Interviewer: What chemical problem does this site pose?

Designer: The target, a response regulator transcription factor from Burkholderiaceae, offers an exposed strand edge beside helices that mix greasy and charged side chains. A binder has to satisfy backbone hydrogen bonds, cover nonpolar surface and accommodate those charges all at once. Every structure and binding outcome here is computed, not measured.

Interviewer: The target sequence is RWDDRRPLLGCGAVDFLVKPFTDHELIDAVNLALSLDAARRVRNDTHDELRQSFELLTRREREVLAYVVSGALNKQIASHLGLSLITIKQHRAAVMRKMNASSLADLVRKSEAIGVQLAT

The starting design, a 72-residue minibinder, is SPPTYRLHIFADADGMPVASLSDEDQDNIIWGRDPDELLRRVDERLRAAGLRLPAEDRRAMEARVRALFAAR

Each round mutates the template, meaning the best design so far. Is M16L tolerated without loss of affinity?

Designer: No, predicted affinity drops. The binder's M16 rests against the target's R97, and leucine does too. A branched side chain may fit less comfortably, but the contacts don't show why. The template stays.

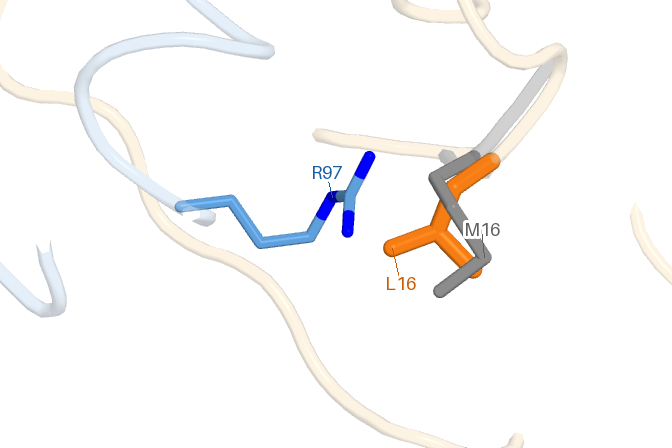
M16L beside the target's R97, with the old side chain gray, the new one orange and target residues blue. Throughout, dashed lines are the polar contacts of just the one model drawn; only those that persist from model to model count as bonds in the text.

Interviewer: D27R/E44I/R52F: keep or toss?

Designer: Toss; modelled binding is far worse, with no reliable placement on the target. The binder's R52 pairs its backbone with the target's K19, lies against K19 and F21, and forms a salt bridge with E25, which phenylalanine cannot do. D27 and E44 only graze the target's R92 and L36. Losing the bridge may matter, but no mutation is isolated.

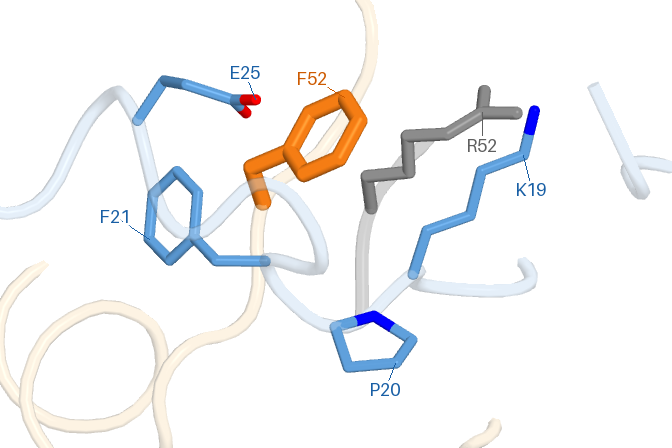
R52F with the target's K19, P20, F21 and E25.

Interviewer: Does the H8Q variant gain or lose affinity?

Designer: Neither; predicted affinity is about the same. In the binder's first strand, glutamine keeps histidine's contact with the target's D15 and adds a hydrogen bond to K89, while the backbone of the binder's A11 bonds to the target's Q90. Exposed hydrogen bonds compete with water, which may explain why the template isn't displaced.

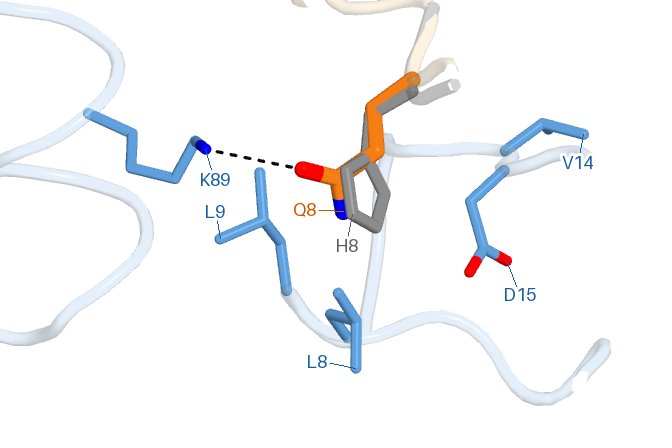
H8Q with the target's L8, L9, V14, D15 and K89.

Interviewer: Predict which way R33D shifts affinity.

Designer: Upward; affinity likely rises, and this becomes the template. Neither residue at this loop position holds a steady target contact, though the binder's nearby W31 gains one with the target's A101. An acid may suit the neighborhood of the target's positive R97 better than arginine does, but that is an inference.

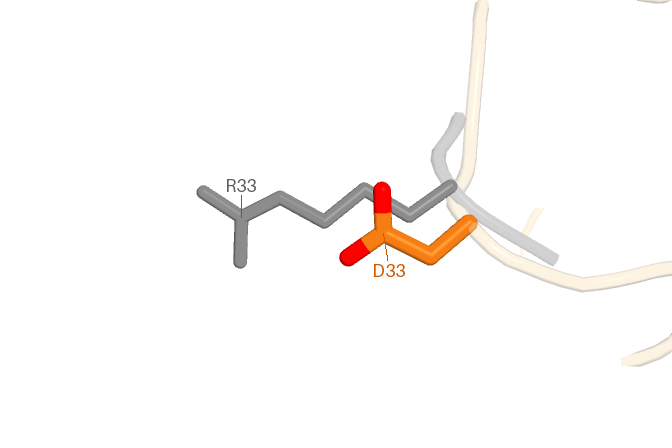
R33D, with no target residue close enough to draw.

Interviewer: How does W31R change affinity?

Designer: It probably lowers it sharply, and no dependable complex emerges, so the template stands. The binder's W31 spreads across the target's M96, R97, N100, A101 and S102. Arginine removes that broad ring and would bring positive charge near R97; either could hurt.

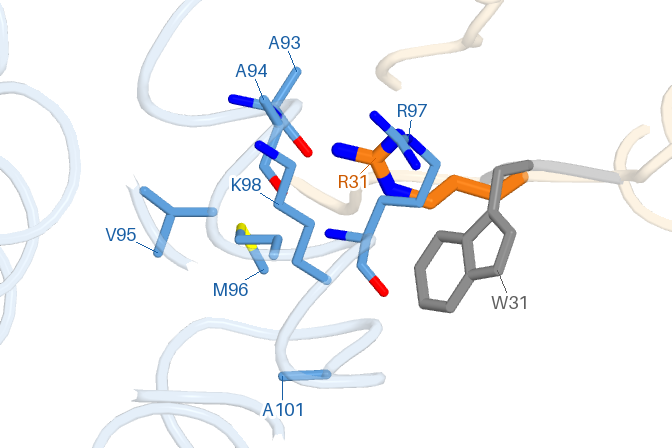
W31R laid onto the earlier pose, with the target's A93 through K98 and A101.

Interviewer: Following D12H/D25V/I29V, how does the binder compare with the template?

Designer: It is predicted to bind far worse, without a settled position, and is dropped. The binder's D12 lies on the target's A93 and A94 and pairs with R97. I29 covers the target's A93 and M96 and bonds to S102 through its backbone, while D25 just brushes L73. Removing an acid and shrinking a nonpolar side chain could both weaken the hold on this helix.

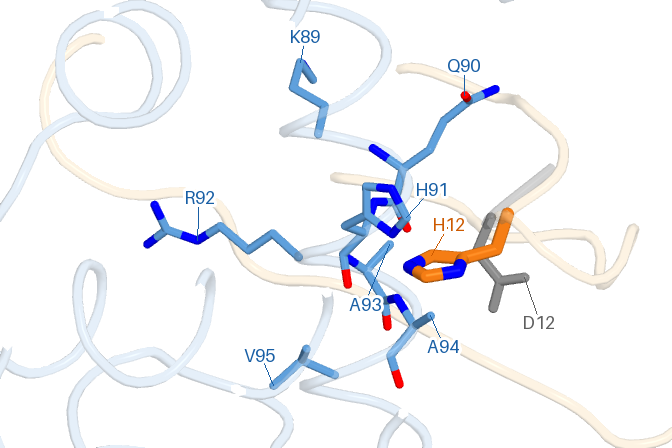
D12H laid onto the earlier pose, with the target's K89 through V95.

Interviewer: Is M16Q/G50K/L53V tolerated?

Designer: Yes, with predicted affinity about unchanged, so the template remains. Glutamine, unbranched near the backbone like methionine, still lies against the target's R97. K50 loses glycine's backbone bond to the target's F21, V53 largely withdraws from F16 and V18, and the binder's L46 also leaves V18. The contacts don't explain why these losses cost so little.

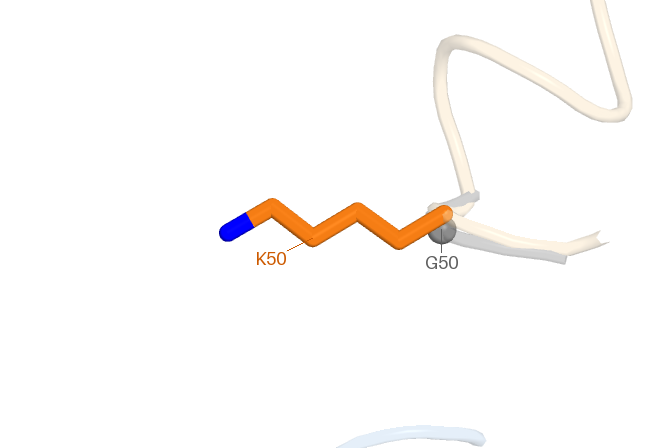
G50K, with the old binder laid onto the new pose and no target residue near enough to draw.

Interviewer: H8Q/A11L/D23N: keep or toss?

Designer: Keep; predicted binding improves, giving a new template. Q8 now hydrogen bonds to both D15 and K89 on the target. L11 retains alanine's backbone bond to Q90, and position 23 makes no steady contact either way. The binder's L7, F10 and V18 gain packing on the target's F16, K89 and A93 respectively, while I9 leaves F16 and W31 leaves A101. H8Q alone made no difference, so the gain presumably needs at least one of its companions.

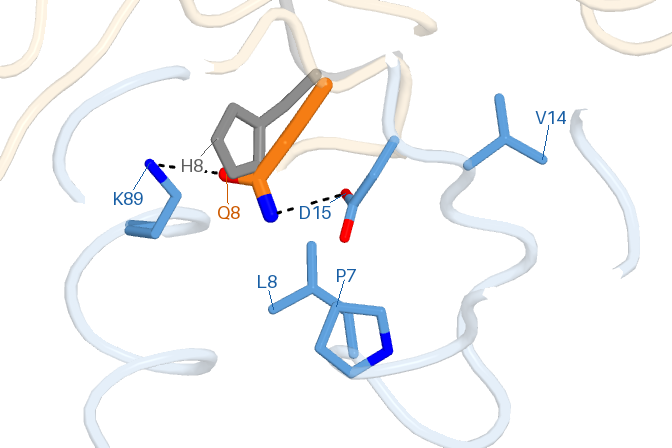
H8Q with the target's P7, L8, V14, D15 and K89.

Interviewer: Does the E24D variant gain or lose affinity?

Designer: Neither, in the prediction, and it isn't adopted. Both acids merely skim the target's L73 from a binder loop. The binder's W31 loses a hydrogen bond to the target's M96 backbone and R47 leaves the target's F21, apparently at little cost.

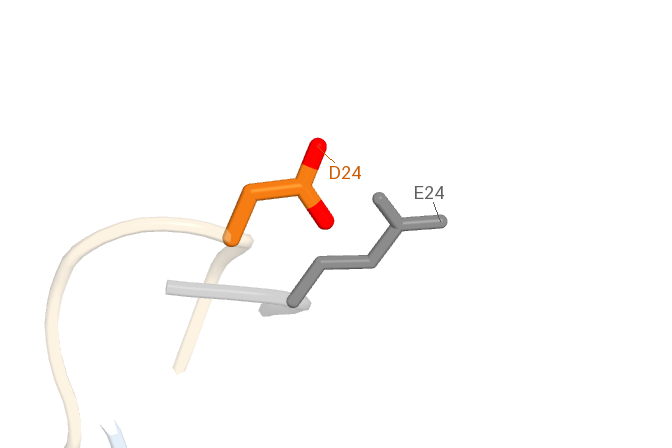
E24D, with no target residue within drawing range.

Interviewer: Which way does P54S shift affinity?

Designer: Neither way; affinity is likely unchanged, and the template stays. The loop proline leans on the target's K19, whereas serine has no lasting contact. The binder's I9 regains the target's F16, and W31 loses its bond to M96. The proline's contact seems dispensable.

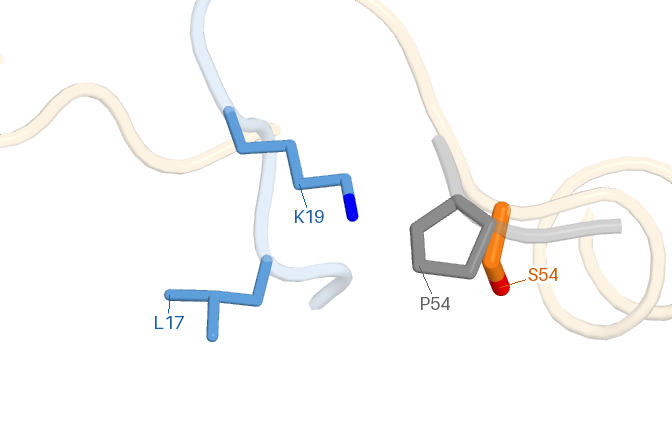
P54S with the target's L17 and K19.

Interviewer: How does A13Y/W31Y/A48V change affinity?

Designer: It probably lowers it, so these are discarded. Y13 preserves alanine's backbone bond to the target's Q90 and its packing on Q90 and H91; position 48 stays out of steady contact. W31 hydrogen bonds to the target's M96 and A101 backbones and covers M96, R97 and N100, but tyrosine shifts to A93 and R97, bonding to the A93 backbone. The binder's R47 and P54 also leave the target's F21 and K19. The ring swap is a plausible cause, though not isolated.

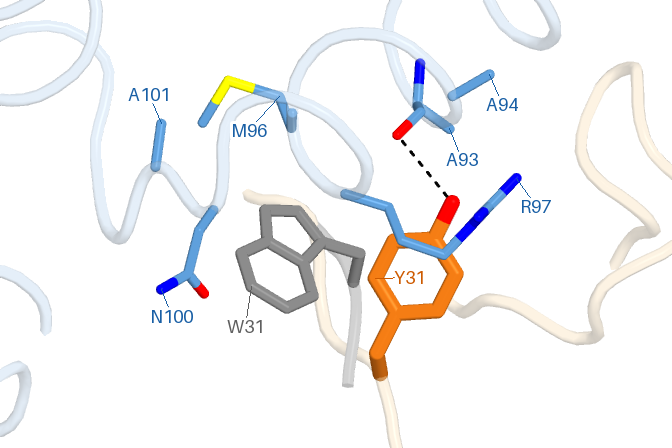
W31Y with the target's A93, A94, M96, R97, N100 and A101.

Interviewer: Following D14Y/D27Y/E44V, how does binding compare?

Designer: It is modelled as far worse, with no trustworthy pose, and the template holds. Each lost acid has a positive partner on the target: D14 pairs with R97 and K98 despite sitting near E61, D27 pairs with K89 and hydrogen bonds to N74, and E44 pairs with R40 while touching L36. Charge pairing seems to matter, though the blame can't be divided.

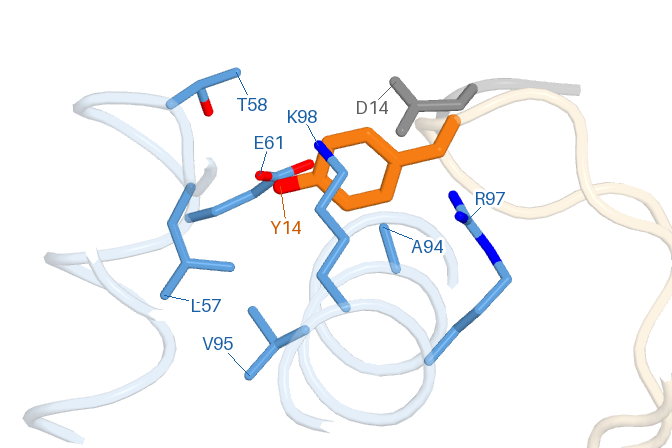
D14Y laid onto the earlier pose, with the target's L57, T58, E61, A94, V95, R97 and K98.

Interviewer: Is F10H/L46I/E56Q tolerated?

Designer: No, predicted affinity falls steeply, and none is kept. The binder's F10 nestles among the target's L8, A13, K89, Q90 and A93; the smaller, polar histidine reaches only A13. I46 loosens leucine's contact with the target's V18, and position 56 has no steady partner. The binder's L11 loses its bond to Q90, and S20 and D27 lose K89, though T4 gains the target's L17. I suspect the underfilled pocket, without proof.

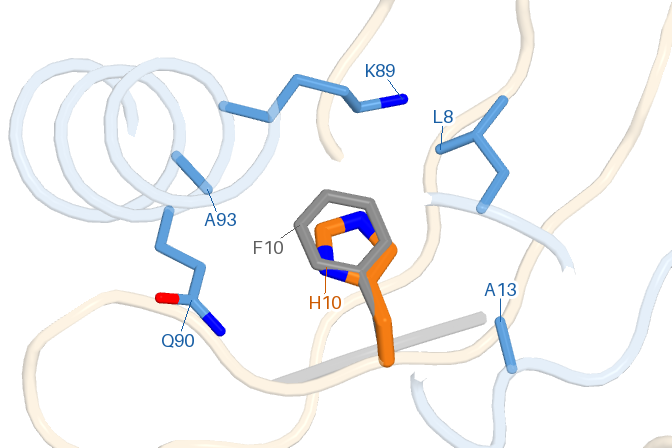
F10H with the target's L8, A13, K89, Q90 and A93.

Interviewer: W31F/R47D/M61R: keep or toss?

Designer: Toss; computed binding worsens. F31 touches the target's A93, M96 and R97 but cannot make tryptophan's hydrogen bonds. D47 abandons arginine's contacts with the target's F21, A29 and L32, while R61 lies on F16 as methionine does. The binder's R52 loses its K19 packing and E25 bridge, and I29 leaves M96. New packing by the binder's Q8, F10 and L51 apparently doesn't compensate.

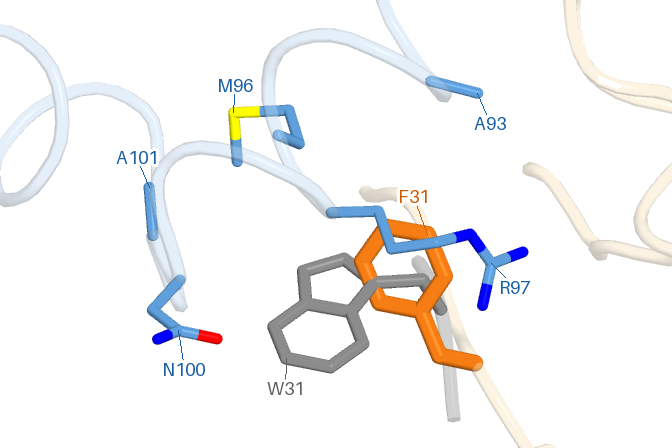
W31F with the target's A93, M96, R97, N100 and A101.

Interviewer: Does Y5V/L21F/D27Q gain or lose affinity?

Designer: It loses a great deal in the prediction and is set aside. V5 keeps the backbone bond to the target's V18 and adds packing there, while the binder's position 21 goes from grazing V18 to no steady contact. Q27 gives up aspartate's links to the target's N74 and K89. The binder's S20 also loses K89, its V18 leaves A93, and its R45 nears the like-charged R40. Every variant replacing D27 has fared very badly, but always alongside other mutations.

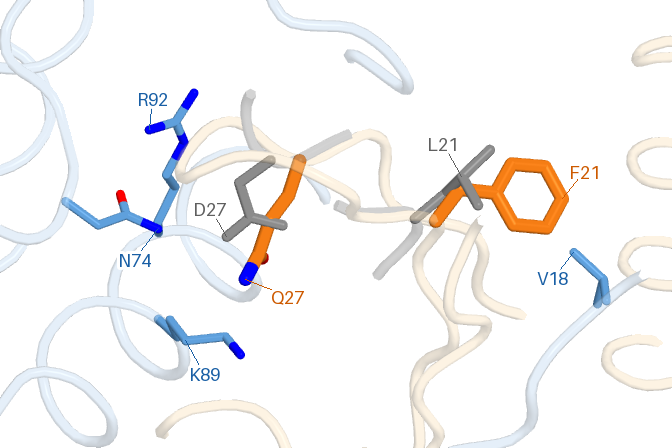
D27Q and L21F with the target's V18, N74, K89 and R92.

Interviewer: Predict the direction for W31F alone.

Designer: Downward; affinity likely drops a long way, so W31 stays. Phenylalanine still contacts the target's M96, R97, N100 and A101, but the hydrogen bonds to the target's backbone vanish, and the binder's P54 leaves K19. Since arginine and tyrosine variants also fare poorly, I infer that the site favors tryptophan's large ring together with its NH donor. The contacts don't explain why W31F costs less in the earlier combination.

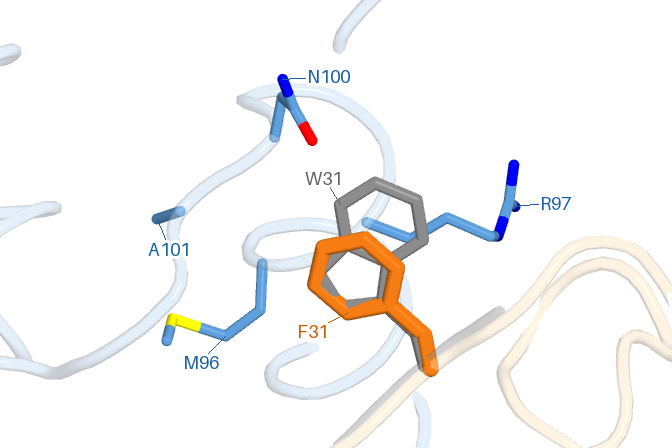
W31F with the target's M96, R97, N100 and A101.

Interviewer: How does R6T/D25Y/R47A change affinity?

Designer: It probably raises it, and this becomes the template. T6 still touches the target's D15 but loses arginine's salt bridge there and its contact with L17. Y25 only brushes L73, as aspartate does, and A47 mostly withdraws from the target's F21, A29 and L32. Meanwhile the target's R97 gains hydrogen bonds from the backbones of the binder's P17 and G32, plus a salt bridge with D33. The binder's D14 lets go of R97, L7 loses packing on F16, and W31 loses its M96 bond. Rearrangement around R97 may outweigh those losses, but no single mutation earns the credit.

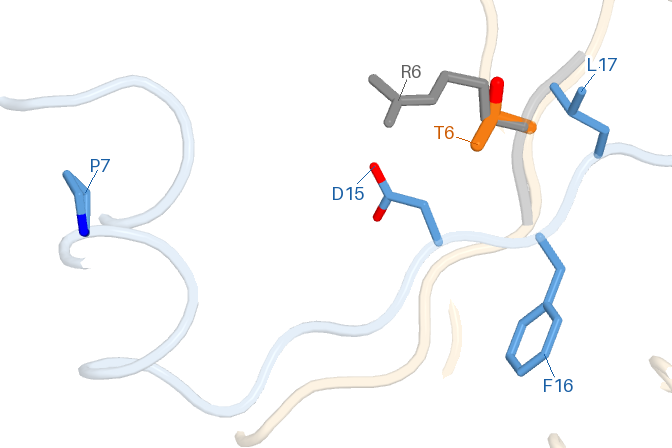
R6T with the target's P7, D15, F16 and L17.

Interviewer: Which design comes out best overall?

Designer: That one, carrying R6T/H8Q/A11L/D23N/D25Y/R33D/R47A. It is predicted to bind far better than the start, with a confidently modelled interface. Its sequence is SPPTYTLQIFLDADGMPVASLSNEYQDNIIWGDDPDELLRRVDERLAAAGLRLPAEDRRAMEARVRALFAAR

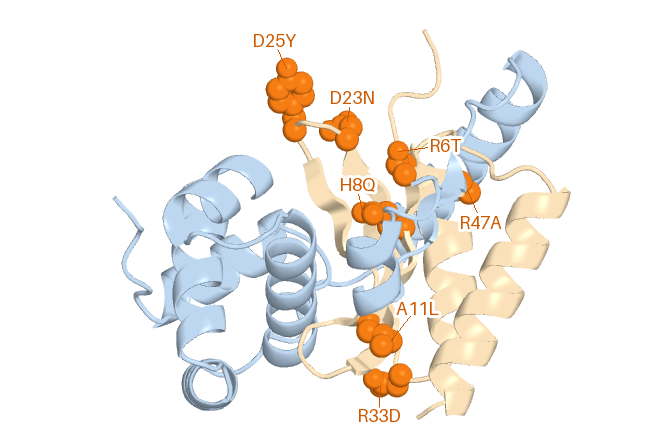
The final complex, with the target pale blue, the binder pale orange and side chains that differ from the start as orange spheres.

Interviewer: So what does this target want from a binder?

Designer: The predictions favor a strand whose backbone, at binder positions 7 and 9, pairs with the target's F16 and V14, with nonpolar side chains such as I9, L46 and L53 covering the target's F16 and V18. The clearest preference is tryptophan at binder position 31, against the target's M96, R97 and N100, with a hydrogen bond to the target's backbone. Position 16 prefers methionine to leucine, and position 33 aspartate to arginine.

With less certainty, because the evidence comes from combined mutations, they favor phenylalanine at binder position 10, isoleucine at 29, arginine at 52 facing the target's E25, and acids at 12, 14, 27 and 44 facing the target's R97, K98, K89 and R40. Peripheral positions 24 and 54 appear forgiving. What the predictions discourage is replacing the tryptophan, putting a polar ring in the phenylalanine's pocket, or stripping away the acids that meet the target's positive charges.